Designing a minibinder for a Mesorhizobium DUF982 protein

An arginine sits on a loop of our target, the DUF982 domain-containing protein from Mesorhizobium, placing a positive charge beside a helical surface of greasy and small polar side chains.

The target reads: MRDRMFFTPVAVSVGAGHKRMIASLSDMHEFLTEFPPSRRRLSYGAAVRACEAARAEEIAAESARDALITFAVTAGILWPADQPIVSVKPAVRGHSGFAG

Our starting binder, 90 residues long, reads: SSFPEMVENAAEEILELAKNGGGDVSAAIDKYKRVAKKITSRRRFYLYLSAINFLVRSSGLSKKVKEKLDKFFEEEFKGVDTRPFPEDDQ

Computed backbone of the complex, before any changes:
Amino acid sequence: MRDRMFFTPVAVSVGAGHKRMIASLSDMHEFLTEFPPSRRRLSYGAAVRACEAARAEEIAAESARDALITFAVTAGILWPADQPIVSVKPAVRGHSGFAG
Amino acid sequence: SSFPEMVENAAEEILELAKNGGGDVSAAIDKYKRVAKKITSRRRFYLYLSAINFLVRSSGLSKKVKEKLDKFFEEEFKGVDTRPFPEDDQ
């Protein structure tokens, strides 16, 4: 199968501190197929549909990557899990109305 | 932690409110904002906004409802989206 690559891989946690890199539509399909059925909610279905649509060239591969990120967030498996983004821009200037 | 579950639950409720609003998205936006107030991390807020926006766009909601929500989320991204790119501080 000729694969569509993501510009930037998505790293997910697969338990016990193990990281899995998902770099393509093929990787995404394989990962989603392995995901436990009992944990499949709204975002899982969206990720499966996006992966299928991207493999059919109906949407861009990066759009399927967005679906994968959404799924990883809601499944609690985005690596590193839920850590603040460490950036050179300080939060002190910040549009921090959501925090306060 | 409850963040992943909070996001999934919020998404499901927001979509239901938008579907049942008769073309009015204000209840869905109010729910979005109530959950957003519980999020104190810039990274978590960005993930939340991105997830909800994506799930709305990928949903079975009508085109008119999606367009209204898209305009709201576009404004939300203007307030936050520029922060993931370094050097926005001038």

Every structure and every effect on binding here is a computed best guess, and none has been measured.

That arginine is the target's R41. The binder's first helix meets it, along with target L42, S43 and T74, while its third helix lies across target D66, T70 and V73. Each design makes one or more swaps in the baseline, our best binder so far.

Problem. Can you check whether E8Q gives the target a stronger partner than the baseline?

Solution. No, an equivalent one is predicted, so E8 stays. This first-helix glutamate hydrogen-bonds to target S43 and T74 and to the backbone of L42 and S43. Glutamine, in a shifted pose, merely rests against target R41. The contacts don't explain why that loss is tolerated.

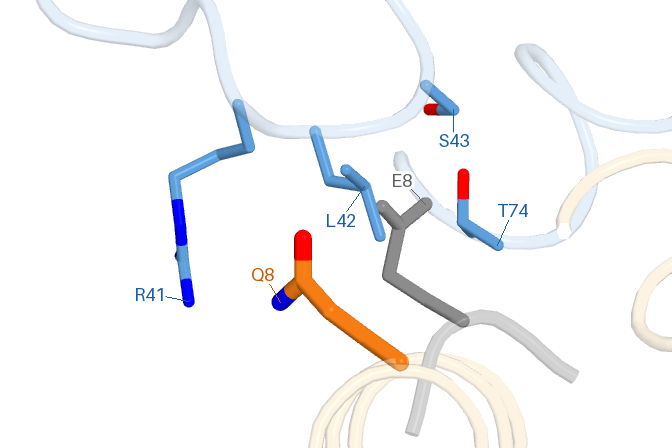
E8Q beside target R41, L42, S43 and T74, with the old side chain gray, the new one orange and target residues blue. In every panel, a dashed line is a polar contact in that particular model; the text counts only contacts that most of the models share.

Problem. Does E8L + G79K weaken or strengthen the binder's grip?

Solution. It weakens the predicted grip. Leucine lies against target L42 and T74 without hydrogen bonding, while binder E12 loses its salt bridge to target R41 and binder L15 leaves target L42. Fourth-helix position 79 makes no lasting contact either way. The wider disturbance along the first helix may explain the decline.

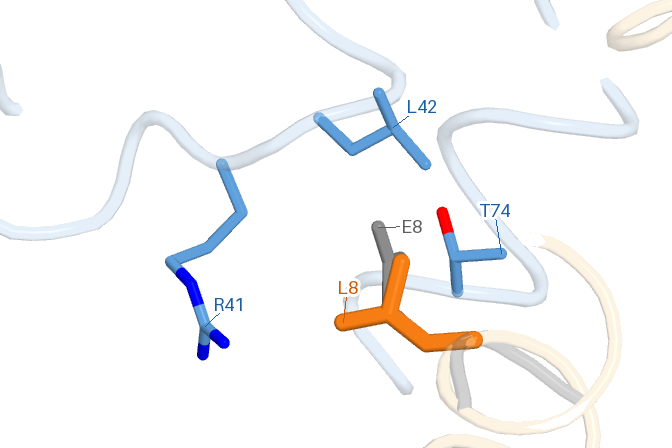
E8L near target R41, L42 and T74, with the old binder overlaid on the new pose.

Problem. Were the binder to carry S50R, how would it fare?

Solution. Likely better, and this becomes the baseline. The third-helix serine only grazes target T70. Arginine reaches target D66 for a salt bridge and lays its long chain against I69, apparently outweighing the nearby positive charge of target R65.

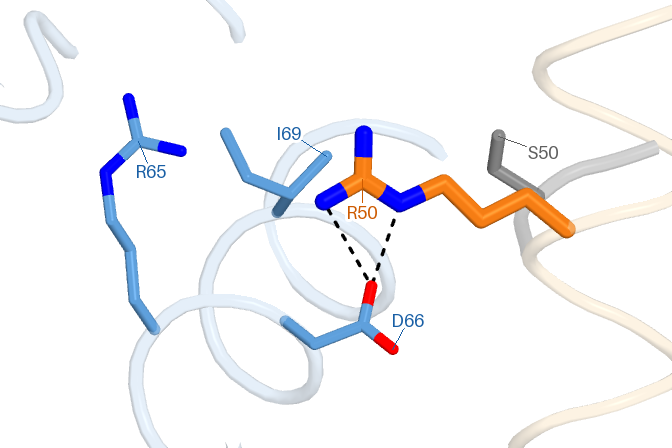
S50R with target R65, D66 and I69.

Problem. Does the N9D + N53S design show enhanced affinity?

Solution. Yes, predicted affinity is enhanced, and we keep both swaps. On the first helix, aspartate turns a hydrogen bond with target R41 into a salt bridge. Third-helix position 53 has no stable contact before or after. Charge pairing is the plausible cause, though the swaps are not tested apart.

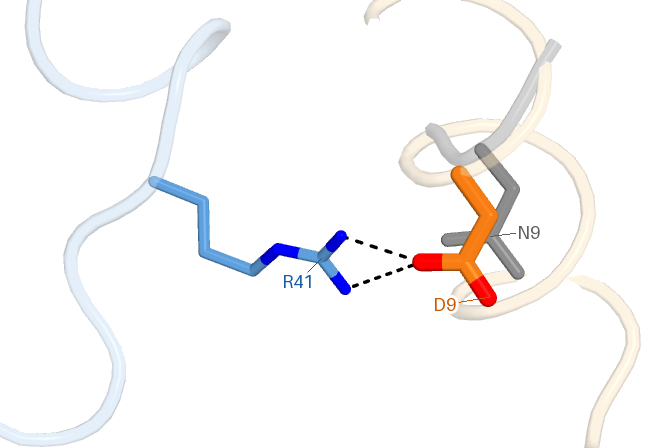
N9D beside target R41.

Problem. Does D9K give the target a stronger partner?

Solution. No, a far weaker one is predicted. Where aspartate pairs with target R41, lysine would set one positive charge against another, and the binder can no longer be placed reliably. Aspartate, asparagine and lysine together suggest that charge matters here.

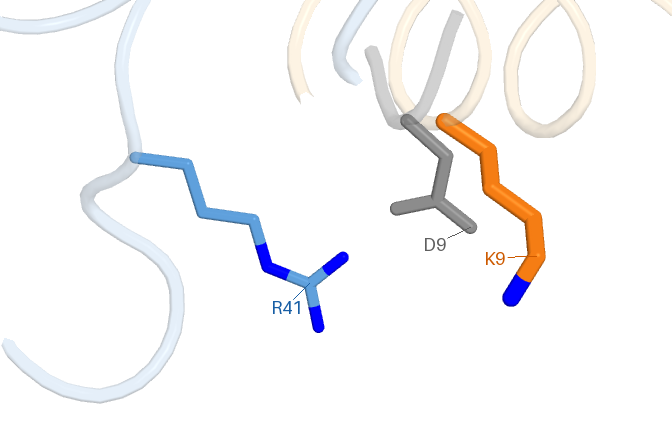
D9K beside target R41.

Problem. What does A51S + D81K do to the grip?

Solution. It strengthens the modelled grip, and both swaps join the baseline. Third-helix A51 brushes target T70 and T74, whereas serine brushes T70 and V73. Fourth-helix position 81 holds no steady contact in either form. The pose shifts and binder R50 gains a hydrogen bond to target T70, which may be the benefit, but we cannot assign it to either swap.

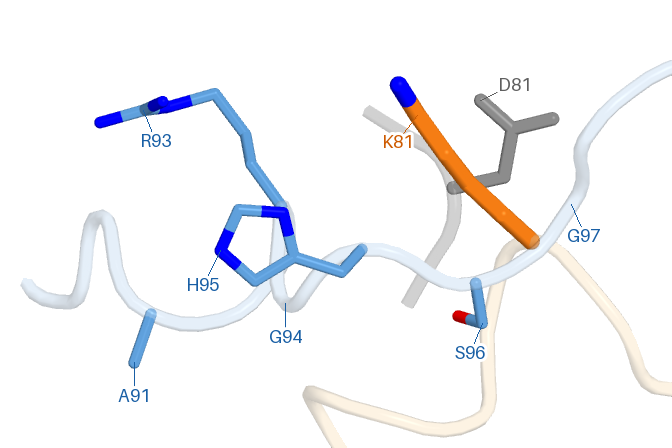
D81K with target A91, R93, H95 and S96.

Problem. How would a binder carrying L55S + K81L fare?

Solution. Likely far worse, with no dependable placement on the target. Third-helix L55 nestles among target L42, S43 and T70, while binder K81 has no regular partner. Shrinking leucine to a polar serine probably leaves that spot unfilled, although the second swap could contribute.

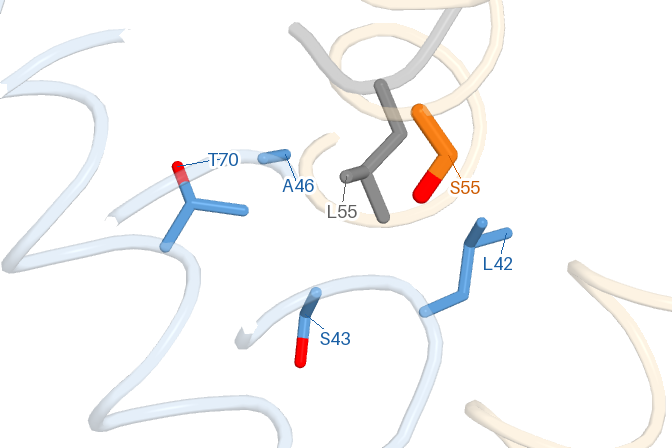
L55S with target L42, S43, A46 and T70.

Problem. Does E12K enhance affinity over the baseline?

Solution. No, predicted affinity is greatly diminished. First-helix E12 forms a salt bridge with target R41 and leans on L42; lysine only skims L42. Binder E8 also loses its hydrogen bonds to target S43, and fresh packing on target V73 and L78 fails to compensate. Again, R41 appears to reject a positive neighbor.

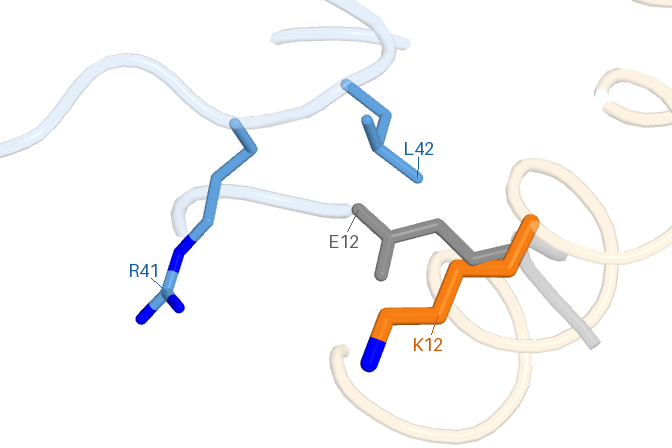
E12K beside target R41 and L42.

Problem. Would you expect E8D + F77Y to make a stronger partner?

Solution. A weaker one is predicted. Aspartate gains a salt bridge to target R41 but loses glutamate's hydrogen bonds, perhaps because it is one carbon shorter. On the fourth helix, tyrosine packs against target K89, which phenylalanine hardly reaches. Meanwhile binder R50 loses its hydrogen bond to target T70. A new salt bridge is no guarantee of improvement.

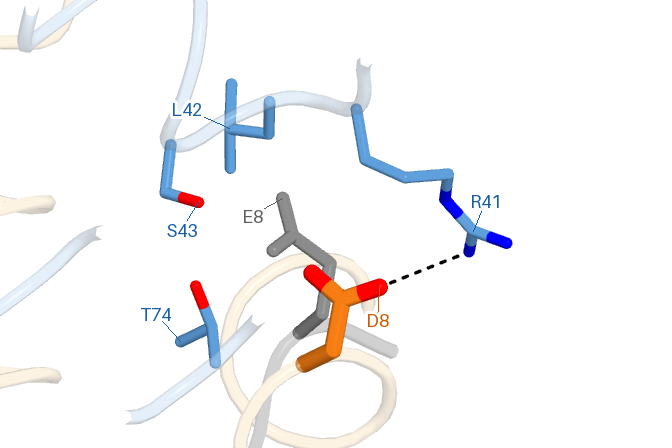
E8D with target R41, L42, S43 and T74.

Problem. Does L55Y weaken or strengthen the grip?

Solution. It sharply weakens the predicted grip, and no convincing arrangement emerges. Tyrosine's ring is presumably too bulky for leucine's place among target L42, S43 and T70. Recall the serine design: this spot seems particular about size and shape.

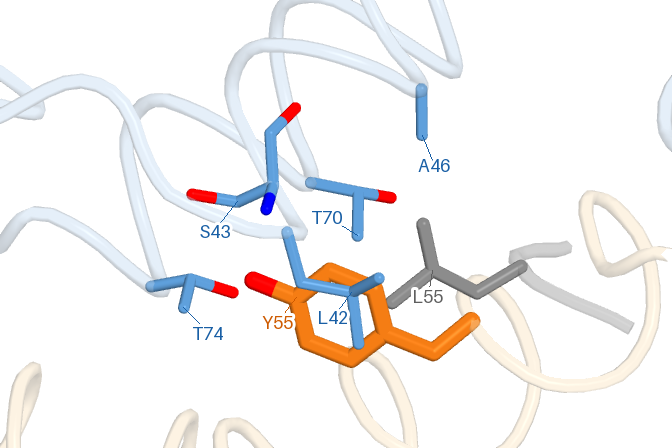
L55Y with target L42, S43, A46, T70 and T74.

Problem. Were we to make F3N + E74Q, how would the binder fare?

Solution. Likely far worse. First-helix F3 lightly touches target V73, and asparagine gives that up; fourth-helix position 74 has no consistent contact either way. Binder P4 slips off target T74, and binder R50 loses its bond to target T70. The swapped residues' own contacts hardly explain so large a drop.

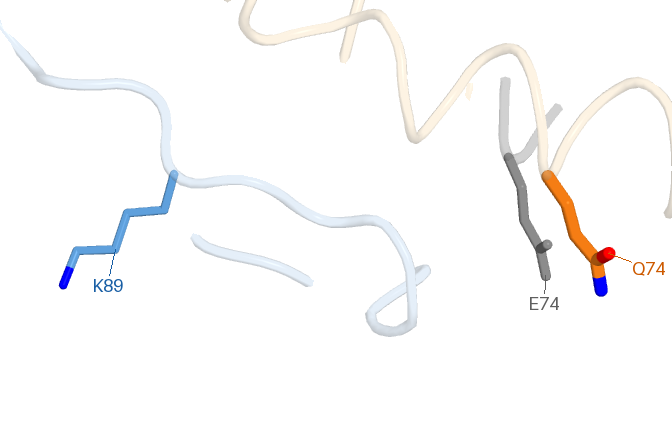
E74Q with target K89.

Problem. Does R43A + Y46H show enhanced affinity?

Solution. No, computed affinity is diminished. On the third helix, R43 skirts target L78, P80, Q83 and I85, and alanine keeps none of these contacts. Histidine settles on target V86, where tyrosine grazes I85, V86 and S87. Light contacts may add up, but either swap could be responsible.

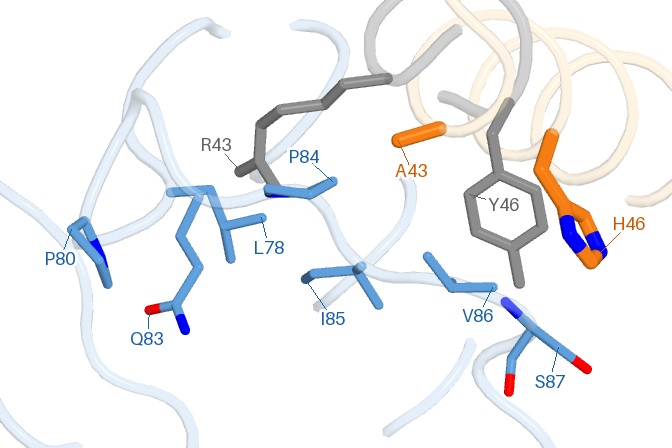
R43A and Y46H with target L78, P80, Q83, I85, V86 and S87.

Problem. Can you tell me whether L55M + R57L makes a stronger partner?

Solution. A far weaker one is predicted, in a different pose. Methionine lies on target T70 and T74, abandoning leucine's contacts with L42 and S43. Third-helix position 57 has no firm contact in either design. If methionine is the cause, being hydrophobic is not enough at binder position 55.

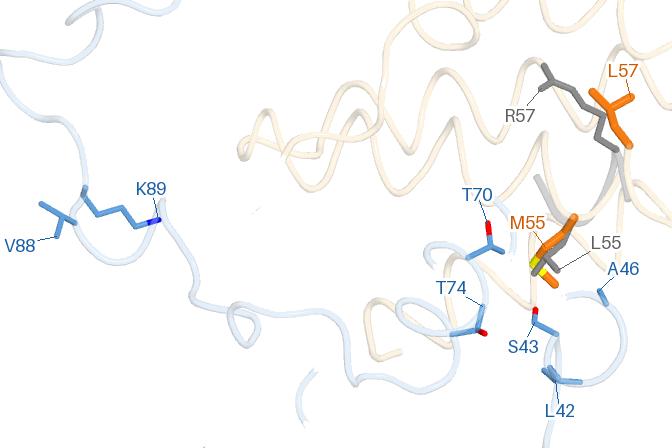
L55M and R57L with target L42, S43, T70, T74, V88 and K89.

Problem. Does R50K + R57E tighten or loosen the grip?

Solution. It greatly loosens the modelled grip, leaving the binder's position uncertain. Binder R50 engages target D66, I69 and T70; lysine keeps the charge but lacks arginine's broad hydrogen-bonding tip. That may matter, though the charge reversal at binder R57, which has no steady partner, clouds the inference.

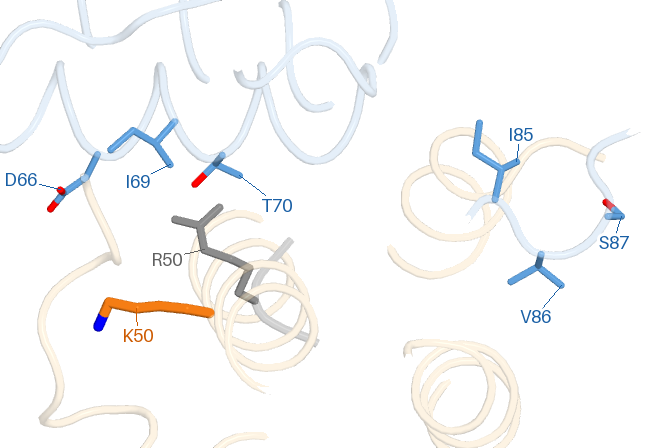
R50K with target D66, I69, T70 and I85.

Problem. How would F54S + R57H fare against the target?

Solution. Likely on par with the baseline, which stays unchanged. Third-helix F54 covers target D66, A67 and T70. Serine still touches T70 and hydrogen-bonds to it, perhaps making up for the ring, while binder position 57 remains unengaged. Notice that binder R50 loses its salt bridge to target D66 without an evident net cost.

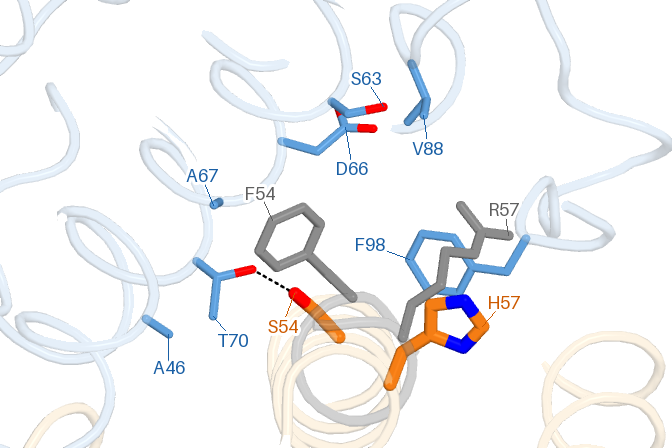
F54S and R57H with target S63, D66, A67 and T70.

Problem. Is affinity enhanced by V7Y + A11F?

Solution. No, it is predicted to fall steeply, and no trustworthy pose results. On the first helix, V7 sits against target T74 and A11 just reaches target L42. Aromatic rings probably crowd this face, though we cannot say which does the harm.

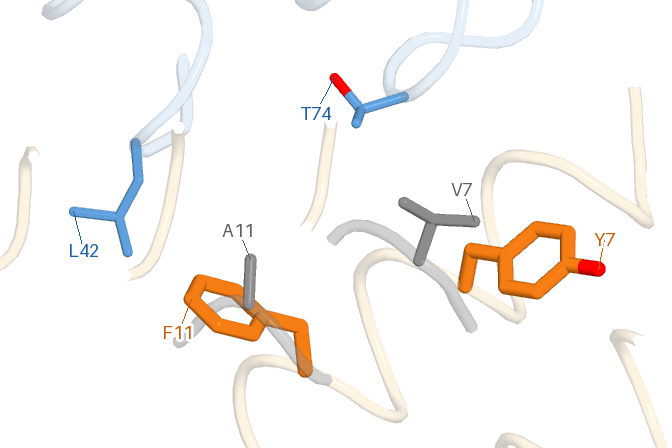
V7Y and A11F with target L42 and T74.

Problem. Does R50K + S58N give the target a stronger partner?

Solution. No, a much weaker one is predicted. Lysine scarcely meets target D66 and gives up I69 and T70. Third-helix position 58 goes from glancing contact with target A46 and R49 to a backbone hydrogen bond with R49. Both designs containing R50K fare poorly, which points to the lost arginine without isolating it.

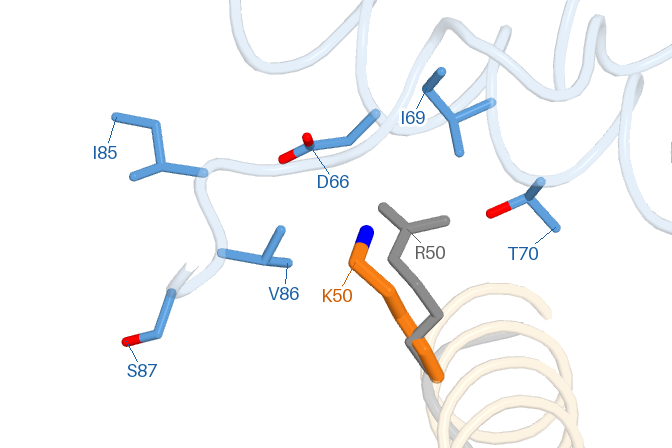
R50K with target D66, I69, T70 and V86.

Problem. Does L47V weaken or strengthen the grip?

Solution. It greatly weakens the predicted grip. Both side chains pack against target V73 from the third helix, but valine is shorter and the pose shifts. Binder P4 leaves target T74 and G76 for A75, and binder E8 stops packing on target L42. New contacts from binder S51 to target T74 and binder F54 to target A46 do not rescue it. Leucine's length may help set how the binder sits.

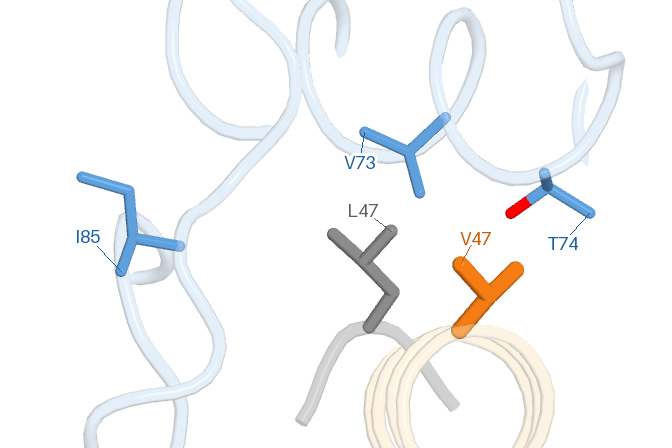
L47V with target V73, T74 and I85.

Our best design carries N9D + S50R + A51S + N53S + D81K and is predicted, with a confidently modelled interface, to bind far better than the start.

Its sequence is: SSFPEMVEDAAEEILELAKNGGGDVSAAIDKYKRVAKKITSRRRFYLYLRSISFLVRSSGLSKKVKEKLDKFFEEEFKGVKTRPFPEDDQ

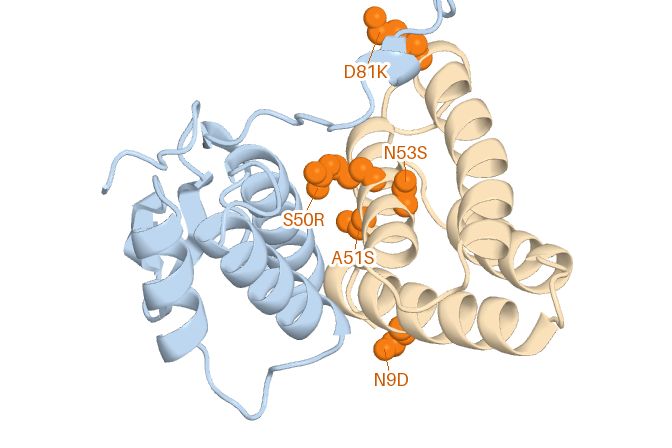
The final complex, with the target pale blue, the binder pale orange and side chains that differ from the start as orange spheres.

So what does this target want? On the binder's first helix, the predictions favor acidic D9 and E12 facing target R41, and a long polar side chain at position 8, where glutamate and glutamine serve about equally. Binder P4 and V7 pack around target T74, and binder L15 against target L42.

On the third helix, they favor leucine at 47 against target V73, leucine at 55 among target L42, S43 and T70, and arginine at 50 reaching target D66, I69 and T70. Binder position 54 seems more forgiving, accepting a ring or a small hydrogen-bonding side chain.

The predictions argue against lysine beside target R41 and against reshaping either of those leucines. Less certainly, because the swaps come in pairs, they discourage lysine at binder position 50, aromatic rings at 7 and 11, and trimming peripheral binder residues such as F3 and R43.